Binder design against an MGMT family protein

The target is an MGMT family protein: MNFRRAVWRLISDIPRGHVATYGQIAAWLGYPRHARMVGRALRSVPSGLPWHRVVNARGGISLRAAVGSVVTQRILLEQEGVRLHRGRVALARHGWEGPVRRRPRWSSATGRRRSGTTKGTYGG

The starting minibinder: SKEEAQRLYDQLEADAVEYVDKKVKEILRQLKSGEIATVAQYEKTISEIDNYIKEQFAAYDKAVQ

All structures and effects on binding here are predictions from computer-built interfaces, and none has been measured.

1. What happens when I27L+I49L puts a leucine in each helix of the starting design, our first template? The variant underperforms in silico and is set aside. Binder Ile27 rests against target Ile75, whereas Leu27 only grazes target Val71, and binder position 49 trades Val71 for target Val67. The binder shifts, gaining contacts with target Arg58, Leu63 and Gly87 but losing packing on Arg64, Val71 and Glu78. Leucine and isoleucine are the same size, so branching probably matters at one or both positions.

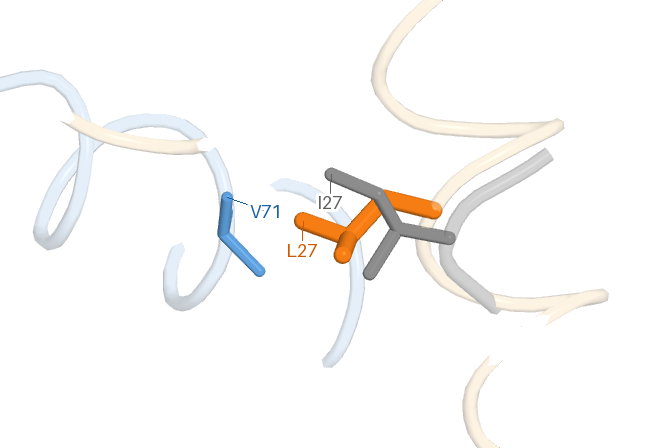
I27L near target Val71, with the old binder laid onto the new pose (old side chain gray, new orange, target residues blue). These views use one predicted model apiece and draw its polar contacts as dashes; the text counts only contacts that most of the models share.

2. How does V24L+L31K+I49L fare? It underperforms the template in silico by a wide margin and is dropped. In the template, binder Val24 nestles among target Val71, Arg74 and Ile75, binder Ile49 meets Val71, and binder Leu31 lies at the fringe. The variant cannot be placed reliably, so crowding by the larger Leu24 is only a guess.

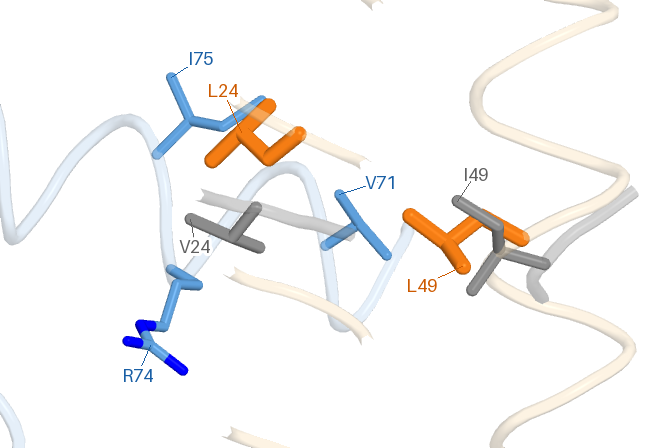
V24L and I49L with target Val71, Arg74 and Ile75.

3. What does a small polar residue, I46S, do in the binder's second helix? The variant ties with the template in silico and is not adopted. Serine still touches target Val71, as isoleucine does, and binder Tyr42 picks up packing on target Ile75, which may make up for the lost bulk.

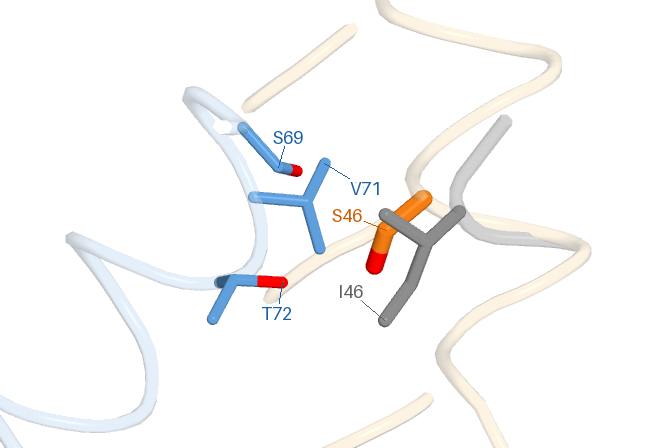
I46S with target Ser69, Val71 and Thr72.

4. Suppose the charges change, through D21K+F57R+Y60D? This design heavily underperforms in silico, and the template stands. Binder Asp21 ordinarily forms a salt bridge with target Arg74, while binder Phe57 lies against target Leu63 and Arg64, and binder Tyr60 skims Arg64. No dependable pose emerges for the variant. Positive side chains facing the target's arginines plausibly repel them, though no single edit can be blamed.

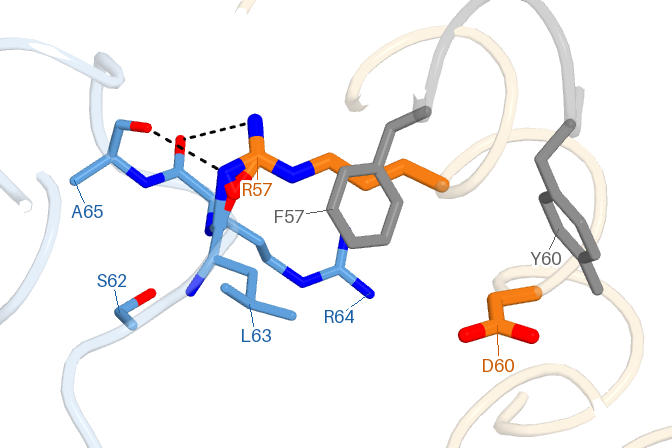
F57R and Y60D with target Ser62, Leu63, Arg64 and Ala65.

5. What follows when D50L makes an acidic side chain hydrophobic? The result falls far below the template in silico and is discarded. Binder Asp50 hydrogen bonds to target Ser69 and the backbone of Val70, at the start of a helix, where exposed amides suit a carboxylate. Leucine cannot make these bonds and leans on target Val67 and Gly68 instead. Although binder Tyr9 and Tyr42 gain hydrogen bonds, binder Asp61 loses its salt bridge to target Arg64, and packing thins at target Leu63 and Val71.

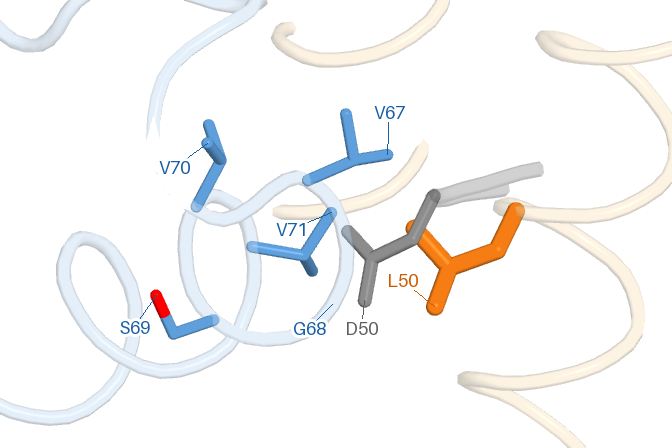
D50L with the target stretch from Val67 to Val71.

6. And if I27E makes a hydrophobic side chain acidic? The template far outperforms this variant in silico and stays. Binder Glu27 gives up isoleucine's packing on target Ile75 and finds no lasting partner. The pose moves, separating binder Asp50 from target Ser69. A charge is probably costly beside this nonpolar patch.

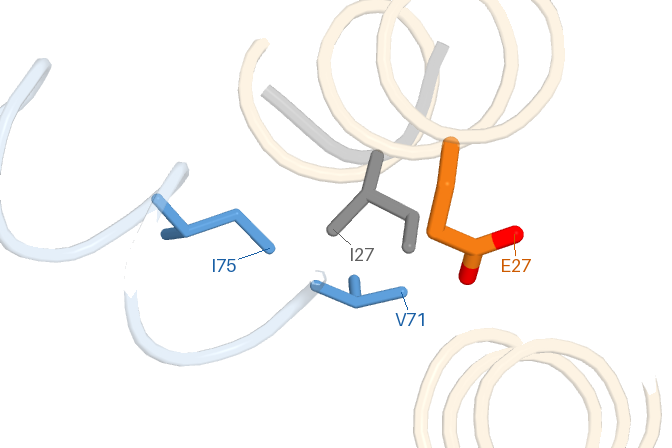
I27E with target Val71 and Ile75.

7. What about L28K, one residue along the first helix? It outperforms the template in silico and takes its place. Binder Leu28 merely rests against target Glu78, whereas Lys28 forms a salt bridge with it, the likely source of the gain. Binder Val17 also meets target Gly87 and binder Tyr42 hydrogen bonds to target Thr72, while binder Ile27 lets go of target Ile75.

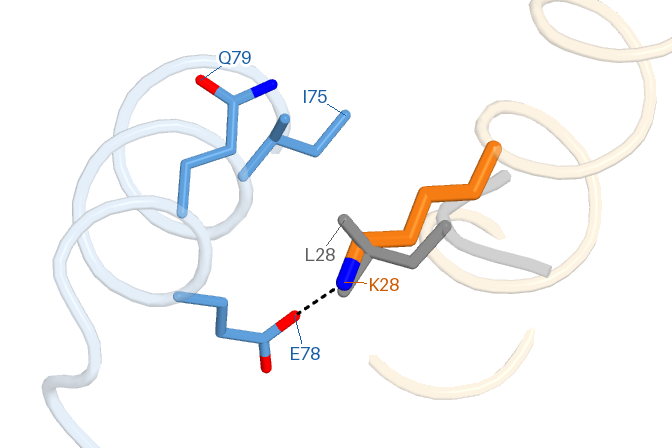
L28K with target Ile75, Glu78 and Gln79.

8. With Lys28 in the binder, where does V17Q+D50A land? It comes out about level in silico, so the template is retained. Binder Ala50 loses the aspartate's hydrogen bonds to target Ser69 and Val70. Binder position 17, previously against target Arg86 and Gly87, now packs against target Leu63 and hydrogen bonds to Arg74 and the Ile61 backbone. Gains at one site may offset losses at the other.

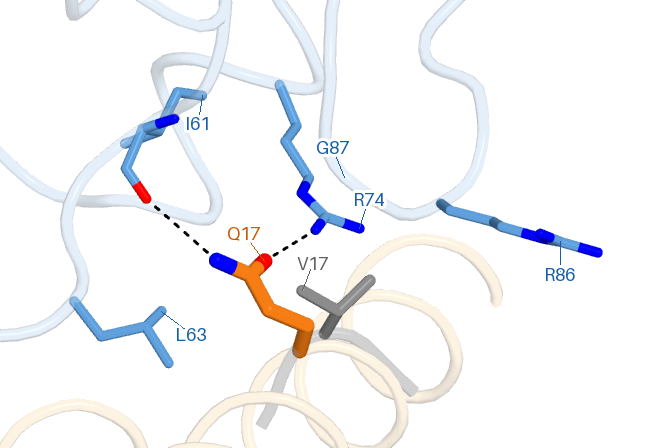
V17Q with target Ile61, Leu63, Arg74, Arg86 and Gly87.

9. How does I46S behave on the present template? Here it underperforms in silico, and isoleucine is kept. Binder Ile46 sits against both target Ser69 and Val71, while serine only brushes Ser69. Unlike in trial 3, the Val71 contact disappears and nothing replaces it, which suggests why the same edit can carry different costs in different backgrounds.

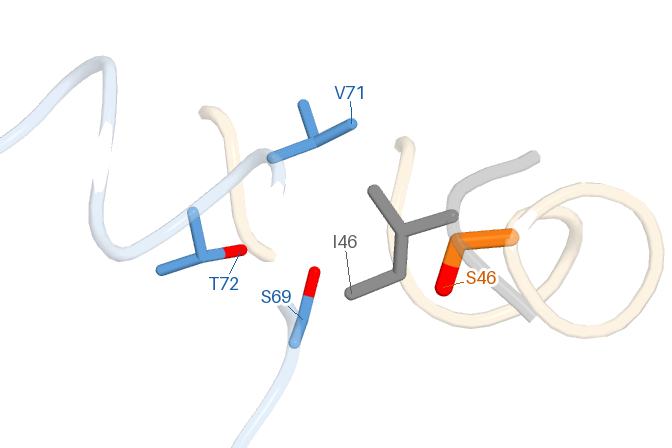
I46S beside target Ser69, Val71 and Thr72.

10. What comes of A16L+I49V, which enlarges one side chain and trims another? The pair outperforms the template in silico, and both edits are carried forward. Binder position 16 still scarcely reaches target Leu63, and binder Val49 meets target Val71 just as isoleucine does. Binder Asp50 even loses its hydrogen bond to target Ser69. The contacts do not explain this gain.

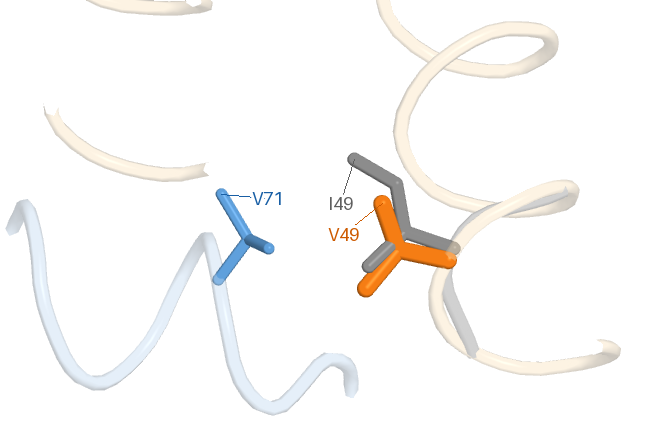
I49V with target Val71.

11. How do the edits V20L+Y42R+F57W work out together? They outperform the template in silico, and this design becomes the new one. Binder Leu20 extends valine's contact with target Val70 to include Val71. Binder Trp57 keeps phenylalanine's packing on target Leu63 and Arg64, and its ring NH allows a hydrogen bond to the Leu63 backbone. Binder Arg42 forfeits tyrosine's bond to target Thr72, but binder Asp50 now bonds to target Ser69 and the backbone of Val70 and Val71. Fuller packing and added hydrogen bonds probably both help, though the credit cannot be divided among the edits.

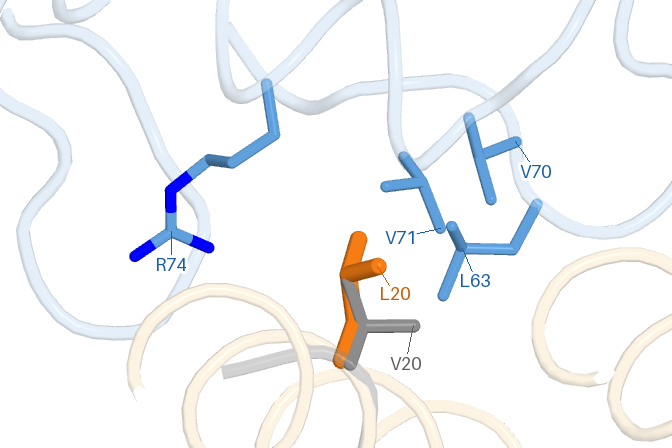
V20L with target Leu63, Val70, Val71 and Arg74.

12. What if L20G removes a side chain altogether? In silico, the variant underperforms sharply, so leucine remains. Glycine cannot cover target Val70 and Val71 as binder Leu20 does, and a new contact from binder Ile53 to Val70 is apparently no substitute. Glycine's flexibility may also loosen the binder's first helix.

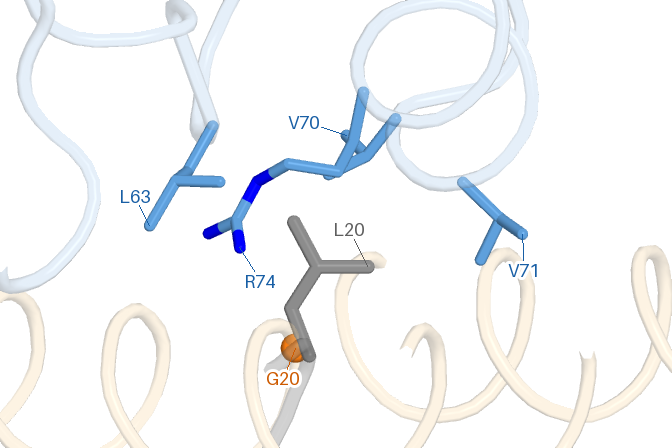
L20G with target Leu63, Val70, Val71 and Arg74.

13. Where does D21Q+V24K leave the design? Far behind the template in silico, and neither edit is kept. Binder Gln21 still touches target Arg74 but lacks aspartate's salt bridge. Binder Lys24 gains a bridge to target Glu78, yet abandons valine's contact with target Val71 and brings a positive charge close to Arg74. Repulsion and lost packing seem to outweigh the new ion pair.

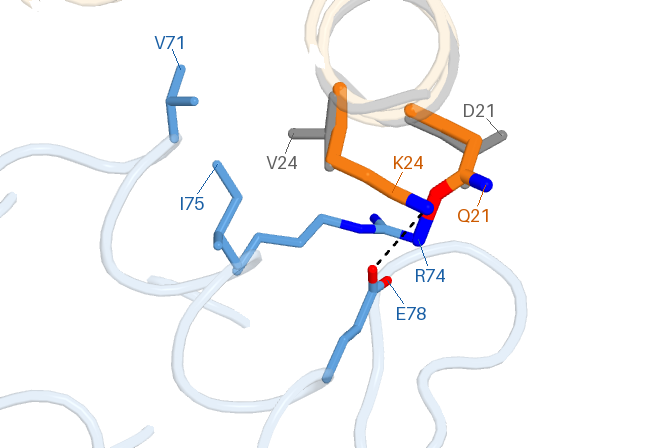
V24K and D21Q with target Val71, Arg74, Ile75 and Glu78.

14. What does an aromatic ring bring in L16F? The design underperforms greatly in silico, leaving the template unchanged. Both leucine and phenylalanine make only glancing contact with target Leu63, so the contacts offer no explanation. The ring might fit poorly within the binder itself.

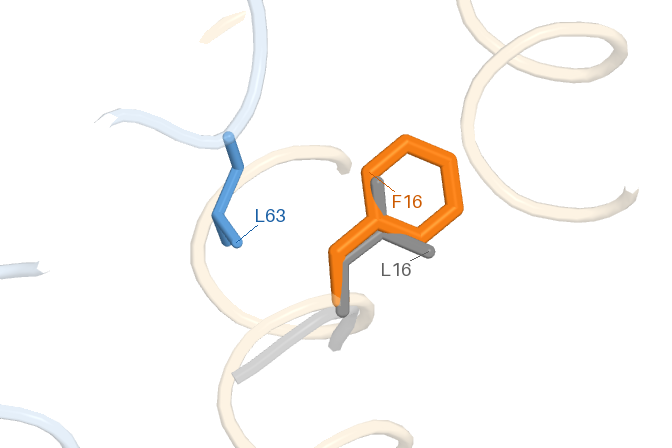
L16F with target Leu63.

15. How does the binder respond to D21W+D50V? It underperforms the template severely in silico and is passed over. The edits remove the carboxylates that pair with target Arg74 and hydrogen bond to target Ser69, Val70 and Val71. The variant has no trustworthy placement, plausibly because hydrophobic side chains can replace neither polar anchor.

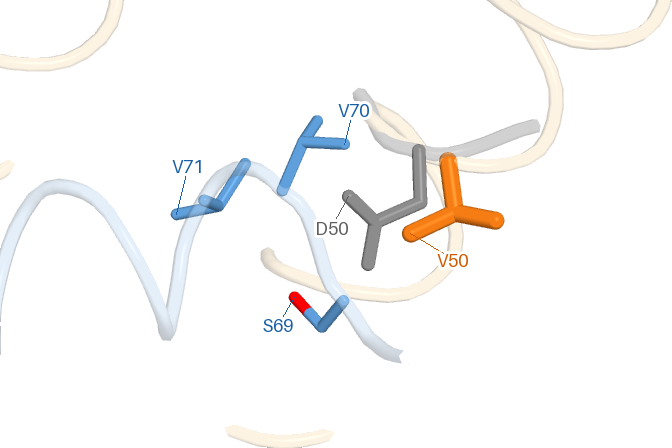
D50V with target Ser69, Val70 and Val71, the variant laid onto the earlier design's pose.

16. What about V17Y+D21Q+D50S, with polar residues at those same sites and a tyrosine nearby? It roughly matches the template in silico and does not replace it. Binder Gln21 touches target Arg74 without a salt bridge, binder Ser50 has no stable partner, and binder Trp57 loses its backbone hydrogen bond. However, where binder Val17 hardly reaches the target, Tyr17 lies against target Ile61, Leu63 and Gly87 and bonds to the Ile61 backbone. Together with a salt bridge from binder Glu13 to target Arg88 and extra packing by binder Leu20 and Ile27, this may balance the losses.

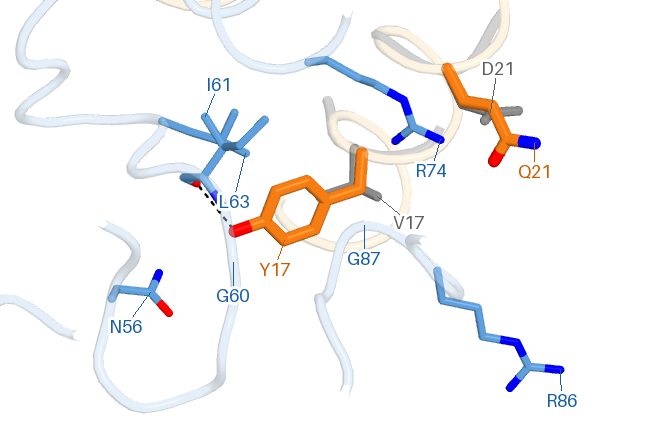
V17Y and D21Q with target residues including Ile61, Leu63, Arg74 and Gly87.

The best design overall is the template from trial 11, which carries A16L+V20L+L28K+Y42R+I49V+F57W. It far outperforms the start in silico, and its interface is predicted with confidence.

Its sequence: SKEEAQRLYDQLEADLVEYLDKKVKEIKRQLKSGEIATVAQREKTISEVDNYIKEQWAAYDKAVQ

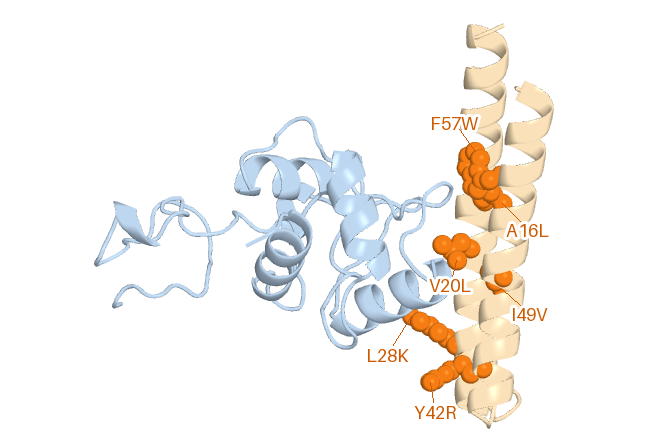
The whole final complex, with the target pale blue, the binder pale orange and side chains that differ from the start as orange spheres.

What, then, does this target want from a binder? The predictions favor a hydrophobic center around target Val70 and Val71, supplied by binder Leu20, Val24, Ile46 and Val49. Beside it, they favor an aromatic residue at binder position 57, tryptophan in the best design, against target Leu63 and Arg64, with binder Tyr9 also on Arg64. Complementary charges surround this center: binder Glu13, Asp21 and Asp61 face target Arg58, Arg74 and Arg64, respectively, and binder Lys28 faces target Glu78. Binder Asp50 caps the target helix that begins after Ser69. Designs without it hold level only when they also carry glutamine or tyrosine at binder position 17, reaching the target's Ile61 backbone.

On the binder, the predictions argue against glycine at 20, glutamate at 27, phenylalanine at 16, leucine at 50 and, depending on background, serine at 46. Less certainly, since these edits come in combinations, they also disfavor leucine at 24 or 49 and positive charges at 21, 24 or 57, next to the target's arginines.